# Reshaping a Nanobody Against an HPt Domain

A methionine, flexible and hydrophobic, lies beside a pair of acidic residues on a helical face of our target, an HPt domain-containing protein from Planctomycetota. The binder is a 126-residue nanobody.

Target sequence: MAGLTADQRQRFSAALTRLDGDEDTLVMLAEMVTEDAPTMVAQLESEIDSGKLEDVAQTGHALKGLLSTFETGQPVSDLQPIIEAARSGDSGEVAVLFKSAQPRLRELVSEIGNLS

Starting binder: QVQLVETGGGLVQPGGSLRLSCTASGFLVNFGSMNWVRQAPGKGLEWLSGIRIRSGKTYYADSVKGRFTISRDNAKNTLYLQMNSLQPDDTAVYFCAKDQTGGILGFILGGPFDYWGQGTQVTVSS

The predicted pose of the binder on its target:
């Protein structure tokens, strides 16, 4: 089983606490996130660019749930305002909010991917 | 509205086989997993198998590995469970279940799932 670095343990300490310190399970969950999350971010971007706001809300909700295993604050918490703006039909606000959150979302996905 | 409907249950002799189907209707996100879960008489829920929707990767509980096979027909939005070498302790109500939040907690925790079918009875008896 791969060992986590001290920095990784600190970064995801809340997630590890929820798993009773089970690092092997955290790594397995990270593999599942890495499998889906890059595609979800790309799909969310495409749906935003196309103005498919019902789809944006659904993809955003799924992505928030997936990433919440590893992080409950920013940038994962930034998905909720995007979901709400999409449900309100405000495509301009969705685009602004996503542009602001996107770099940090991609960084988080990369950090999770480094666990496996 | 999302609906999951299981079919294919019935009475089978020990050593026999059955194939369960689960047909999904309504809108489902294309992420996460679809799963089979069973509940034997007087027992709790037992997660059996799951398939990740995007990758197609399959996962099995040790109790059924080698005997059960999960598969999915994406075009028909239908999930299958092929059950071989059935024994009396496989007697249960079998449920199809879908998670919407990426699916990773269902694999580890055996649920809760976002959507459930009503179940189909499988009885293994001589």
């Amino acid at each position: 089983m791969a060992g986590l670095t001290a920095d990784q343990r600190q970064r995801f300490s809340a997630a590890l606490t929820r798993l009773d310190g089970d690092e092997d399970t955290l790594v397995m969950l990270a593999e599942m996130v890495t499998e889906d999350a890059p595609t979800m971010v790309a799909q969310l971007e495409s749906e935003i660019d196309s103005g498919k706001l019902e789809d944006v809300a659904q993809t955003g909700h799924a992505l928030k749930g997936l990433l919440s295993t590893f992080e409950t604050g920013q940038p994962v918490s930034d998905l909720q305002p995007i979901i709400e703006a999409a449900r309100s039909g405000d495509s301009g606000e969705v685009a602004v909010l996503f542009k602001s959150a996107q770099p940090r979302l991609r960084e988080l996905v990369s950090e999770i991917g480094n666990l496996s | 509205q999302v609906q999951l409907v299981e079919t294919g249950g019935g009475l089978v002799q020990p050593g026999g086989s059955l194939r369960l189907s689960c047909t999904a209707s309504g809108f489902l996100v294309n992420f996460g997993s679809m799963n089979w879960v069973r509940q034997a008489p007087g027992k709790g829920l037992e997660w059996l198998s799951g398939i990740r929707i995007r990758s197609g990767k399959t996962y099995y509980a040790d109790s059924v590995k080698g005997r059960f096979t999960i598969s999915r027909d994406n075009a028909k939005n239908t999930l299958y469970l092929q059950m071989n070498s059935l024994q009396p302790d496989d007697t249960a109500v079998y449920f199809c279940a879908k998670d919407q939040t990426g699916g990773i907690l269902g694999f580890i925790l055996g649920g809760p799932f976002d959507y459930w079918g009503q179940g189909t009875q499988v009885t293994v008896s001589s």

All structures and binding outcomes here are computed, not measured. Numbering runs sequentially along each chain and follows no antibody scheme.

At the start, the binder's CDR1 loop rests F27 on target Q58 and F31 on target T39, M40 and Q43. In CDR2, R52 forms salt bridges with target E35 and D36. Binder Y59 and the CDR3 residue I104 both meet the methionine, target M32.

## Candidate 1

If the binder is given F31->L/I104->L, it is predicted to bind worse. F31 originally covers target M40 and its neighbors, and I104 touches target L29 and M32. Both leucines are hydrophobic, so shape may matter, but the candidate has no reliable pose to inspect. The starting design stays.

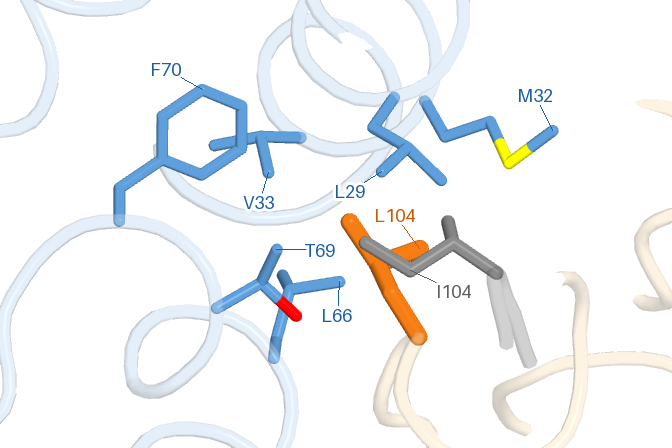
I104->L near target L29, M32, L66 and T69, with the old side chain gray, the new one orange and target residues blue. Each close-up shows one of several predicted models, with close polar atoms joined by dashes; the discussion ignores those that don't recur across predictions.

## Candidate 2

For F31->M/R52->D, the prediction is greatly reduced binding. No dependable pose emerges. Aspartate puts a negative charge where R52 pairs with target E35 and D36, so repulsion is plausible, although the methionine may contribute. Neither swap is kept.

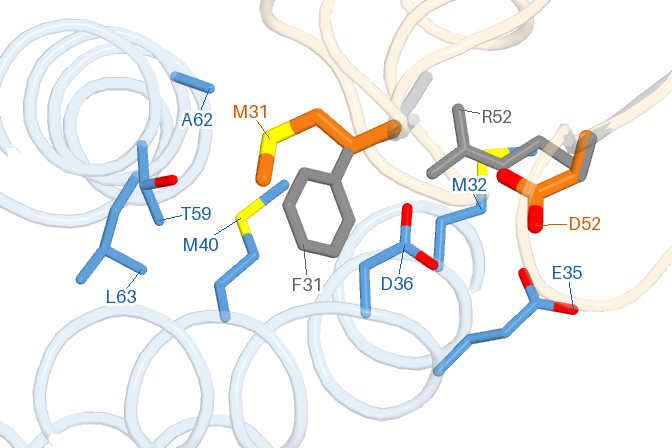
F31->M/R52->D laid onto the earlier pose, near target E35, D36 and M40.

## Candidate 3

Taken together, N30->L/F107->M appear binding-neutral in the model. Binder position 30 gives up a marginal contact with target Q43. In CDR3, M107 reaches target M32 while T101 leaves target G65, changes that may offset each other. The starting design remains the best design so far.

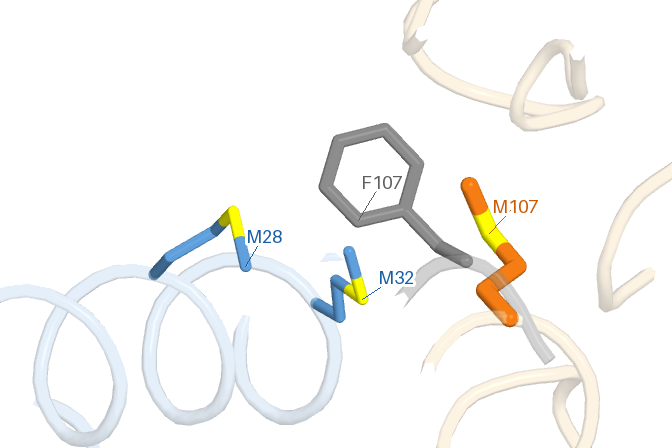
F107->M beside target M28 and M32.

## Candidate 4

Should the binder carry G103->P/I108->V, its predicted affinity rises. In CDR3, G103 has no lasting contact, whereas P103 rests on target T69. V108, like its predecessor, only grazes the target. New hydrogen bonds join the binder's I104 backbone to target T69 and binder R54 to target T39. Proline restricts backbone motion and may hold the loop in a useful shape. Both swaps carry forward.

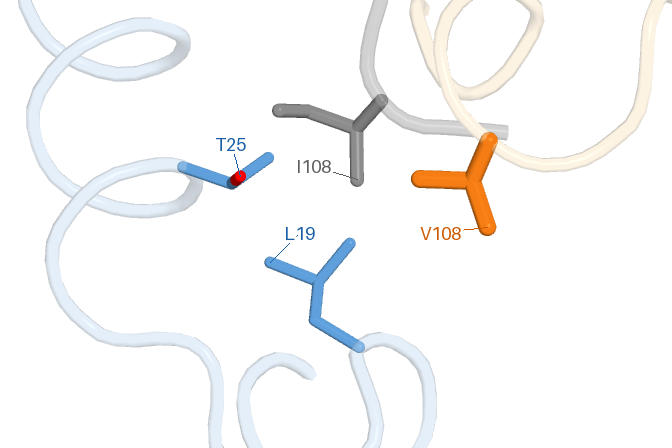
I108->V near target L19 and T25, with the old binder laid onto the new pose.

## Candidate 5

Once F31->N/R54->D is introduced, the nanobody is predicted to become a far weaker binder. F31 and R54 both contact target D36 and T39, the arginine forming a salt bridge with the acid. Reversing that charge probably hurts, though the new pose is too uncertain to confirm it. Candidate 4 stays.

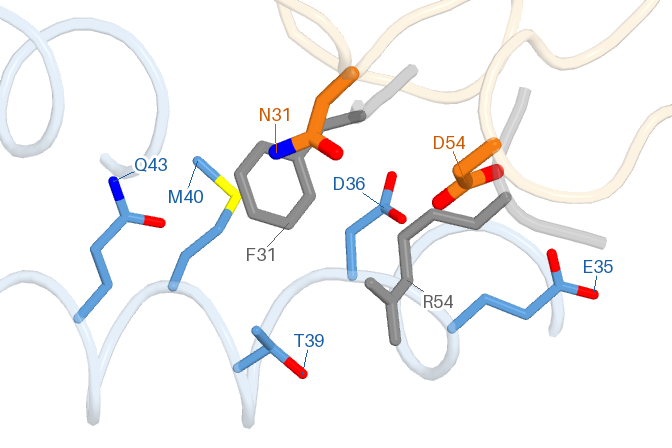
F31->N/R54->D near target D36, T39, M40 and Q43.

## Candidate 6

I104->P/G106->D in the binder is expected to raise affinity greatly. P104 keeps target M32 and L66 but gives up isoleucine's contacts with target L29 and T69. Position 106 has no stable partner before or after. These contacts do not explain the gain; perhaps consecutive prolines preorganize CDR3. Elsewhere, binder F27 gains target D55 and binder T101 gains target A62. This becomes the best design so far.

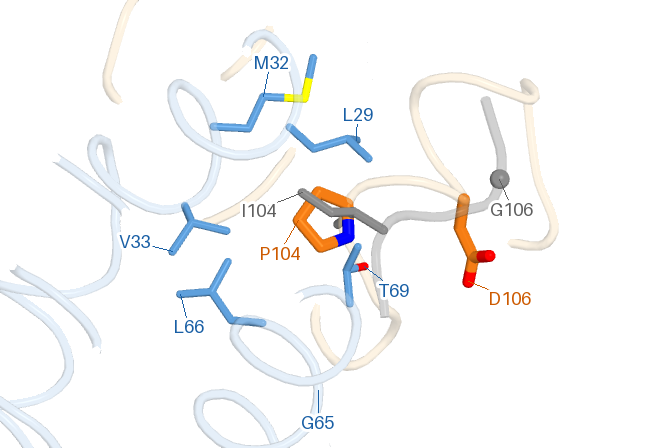
I104->P/G106->D near target L29, M32, L66 and T69.

## Candidate 7

Given Q100->L/V108->I, the binder is expected to bind far worse. Position 100 skims target A62 either way. V108, now seated on target M28 and M32, becomes an isoleucine that only brushes target D22 and T25. The pose shifts, suggesting that the larger side chain may fit poorly. Both swaps are dropped.

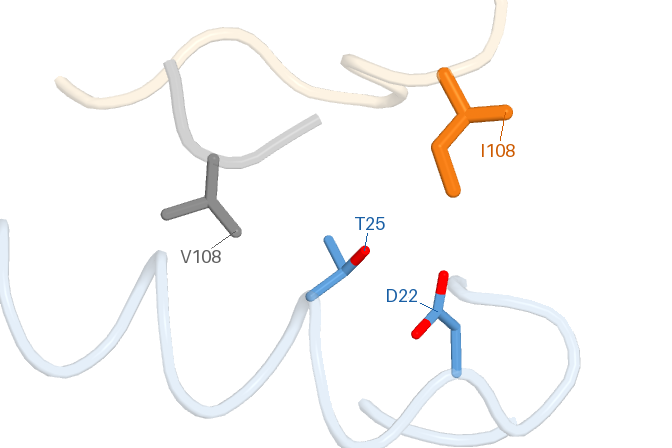
V108->I near target D22 and T25, with the old binder laid onto the new pose.

## Candidate 8

The computed verdict on P103->G/L105->G is sharply reduced binding. Position 103 remains in light contact. G105 gains a backbone hydrogen bond to target T69 but loses leucine's packing against target L19 and L29. Two glycines plausibly loosen CDR3 while uncovering that hydrophobic patch. Candidate 6 stands.

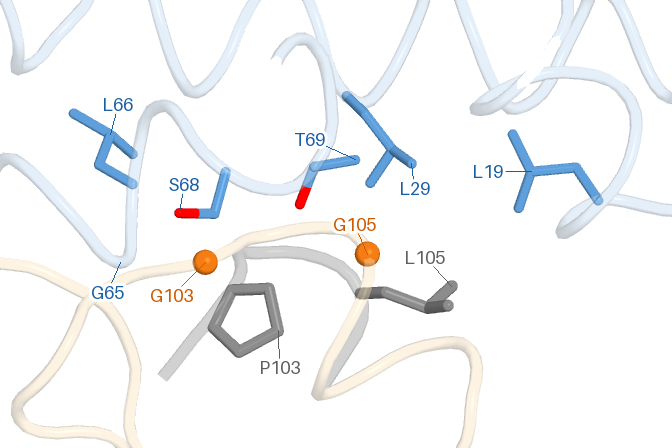
P103->G/L105->G near target L19, L29, G65 and T69.

## Candidate 9

As a pair, P103->G/F107->L appear to strongly disfavor binding in the model. L107 retains phenylalanine's contact with target M32, and G103 adds a backbone hydrogen bond to target G65, but binder R54 loses contacts with target E35 and D36. This second loss with G103 suggests that proline's rigidity matters, without isolating it. Neither swap survives.

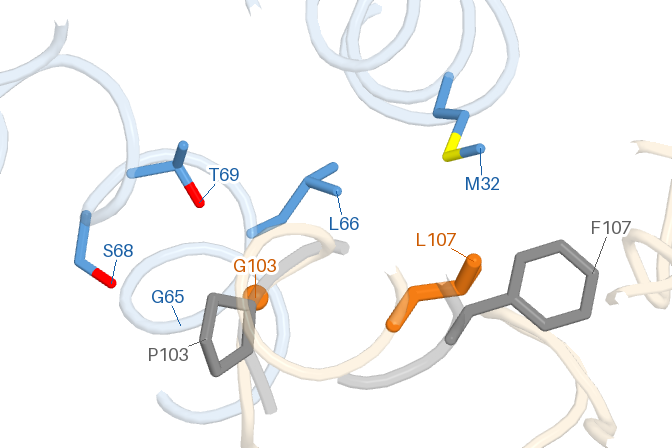
P103->G/F107->L near target M32, G65 and T69.

## Candidate 10

Should the binder carry R54->S/P104->D, its modelled affinity falls steeply. R54 spans target E35, D36 and T39, whereas the short serine only hydrogen-bonds to that aspartate. D104 abandons target M32 and L66, a nonpolar surface that probably suits a charge poorly. The pose shifts, and the candidate is set aside.

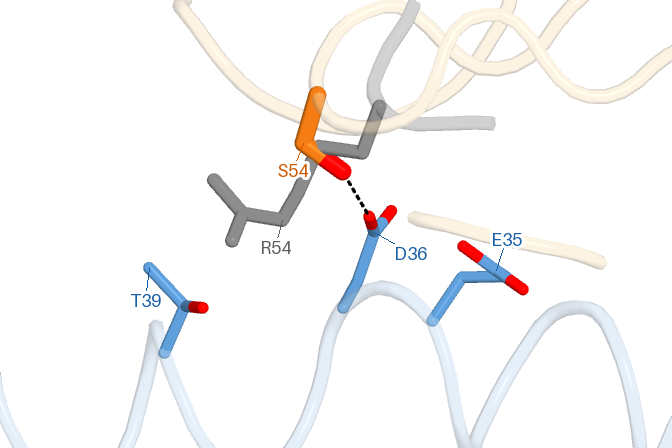
R54->S beside target E35, D36 and T39.

## Candidate 11

With R52->K/R54->W introduced, predicted binding becomes much weaker. Both arginines engage target E35 and D36, and their replacements yield no trustworthy pose. Lysine keeps the charge but lacks arginine's broad hydrogen-bonding group, while tryptophan is bulky and neutral. Either could be responsible, and both arginines stay.

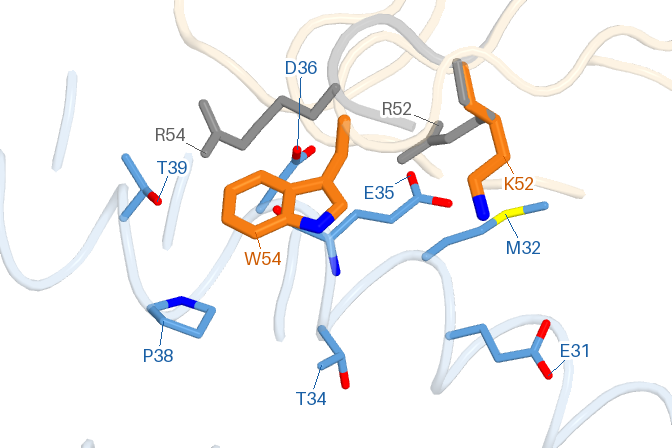
R52->K/R54->W laid onto the earlier pose, near target M32, E35, D36 and T39.

## Candidate 12

F31->Q/V108->R is expected to lower affinity substantially. Of phenylalanine's partners, Q31 keeps only target M40. R108 hydrogen-bonds to target T25 but leaves target M32. The pose moves, possibly to accommodate a long, charged side chain in valine's place. Candidate 6 is retained.

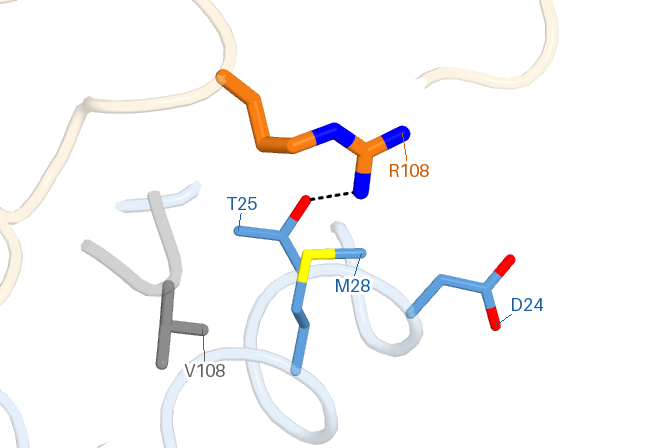
V108->R near target D24, T25 and M28, with the old binder laid onto the new pose.

## Candidate 13

If the binder receives F27->W/F107->N, it is predicted to bind much worse. W27 trades target D55 for T59 and adds a hydrogen bond to target Q58. Meanwhile, binder positions 107 and 108 both lose target M32. Uncovering that methionine may outweigh the new bond. The pair is discarded.

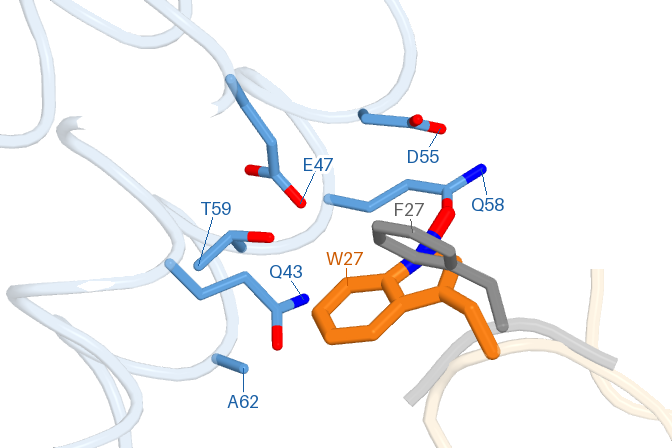
F27->W near target D55, Q58 and T59.

## Candidate 14

For F27->L/F107->M, the prediction is a large drop in binding. M107 still touches target M32, but L27 loses target D55 and Q58, and binder R52 loses its salt bridge to target E35. Releasing CDR1 may disturb the neighboring loop. The best design so far is unchanged.

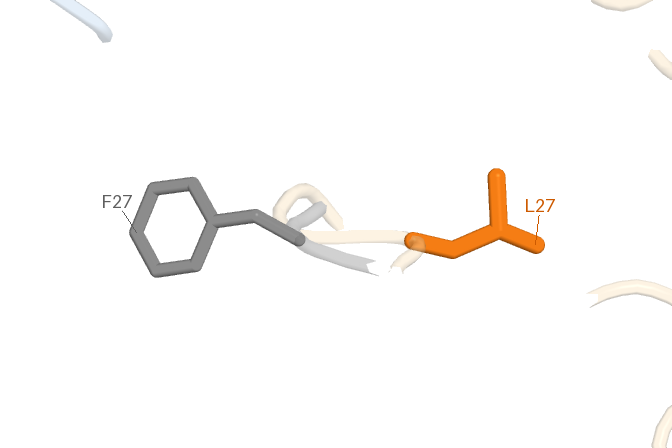
F27->L, with the old binder laid onto the new pose and no target residue close enough to draw.

## Candidate 15

Taken together, F31->E/F107->I appear to favor binding in the model. Binder E31 leaves phenylalanine's site around target M40 for target A62, and I107 loses target M32. Binder R54 now reaches target M40 and hydrogen-bonds to target Q43, while framework W47 meets target M28.

Arginine may be exploiting the space phenylalanine vacates. However, every earlier candidate replacing F31 fares worse, each with a different partner swap, so making room is not a sufficient explanation. Both swaps carry forward.

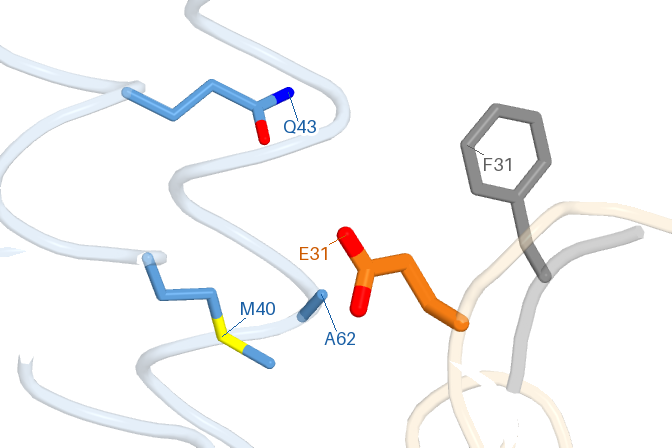
F31->E near target M40, Q43 and A62, with the old binder laid onto the new pose.

## Candidate 16

Should the binder carry R54->M/S55->A, its predicted affinity falls sharply. M54 retains none of arginine's contacts, including hydrogen bonds to target T39 and Q43. A55 touches target E35 but lacks the hydroxyl for serine's bond to target D36. This polar patch seems to need hydrogen-bond donors. Neither swap is kept.

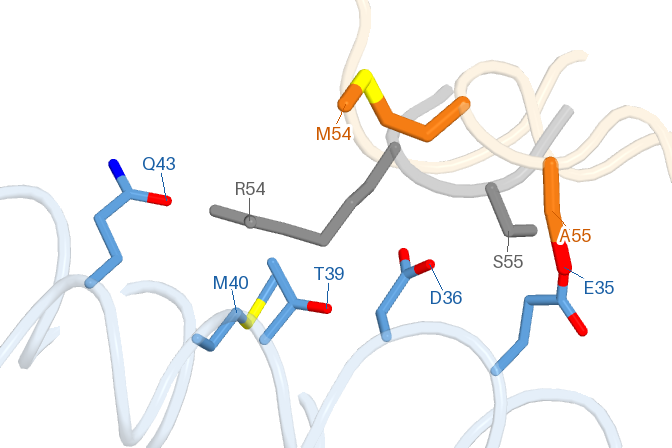
R54->M/S55->A near target E35, D36, T39, M40 and Q43.

## What this target wants

The best design overall is candidate 15, predicted to bind far better than the start. It carries F31->E/G103->P/I104->P/G106->D/F107->I/I108->V.

Final binder: QVQLVETGGGLVQPGGSLRLSCTASGFLVNEGSMNWVRQAPGKGLEWLSGIRIRSGKTYYADSVKGRFTISRDNAKNTLYLQMNSLQPDDTAVYFCAKDQTGPPLDIVLGGPFDYWGQGTQVTVSS

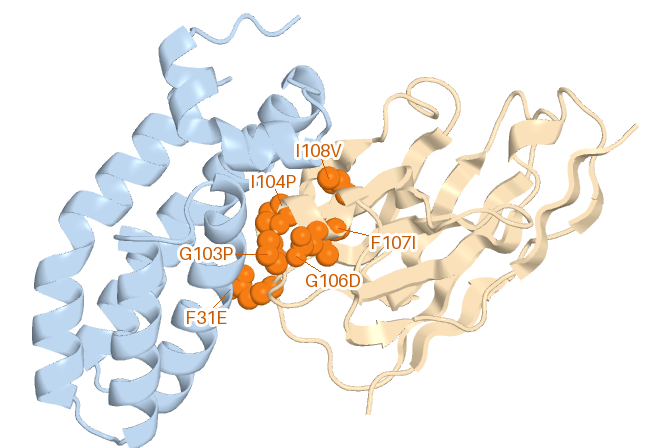
The final complex, with the target pale blue, the binder pale orange and side chains that differ from the start as orange spheres.

Because all swaps come in pairs, preferences at single positions remain inferences. In CDR2, the predictions favor positive charge and hydrogen-bond donors. Binder R52 and S55 engage target D36, while binder R54 bonds to target T39 and Q43. Nearby, the binder's aromatic W47 and Y59 cover target M28, with the tyrosine also on target M32.

In CDR3, they favor prolines at 103 and 104, against target S68 and L66, and a compact valine at 108. Binder L105 supplies hydrophobic packing on target A15, L19 and L29, and binder D106 ends in a salt bridge with target R18. Binder positions 31 and 107 need not be aromatic, at least when glutamate and isoleucine arrive together.

The predictions argue against acids at binder positions 52, 54 and 104, glycines at 103 and 105, enlarging V108, and replacing either CDR2 arginine.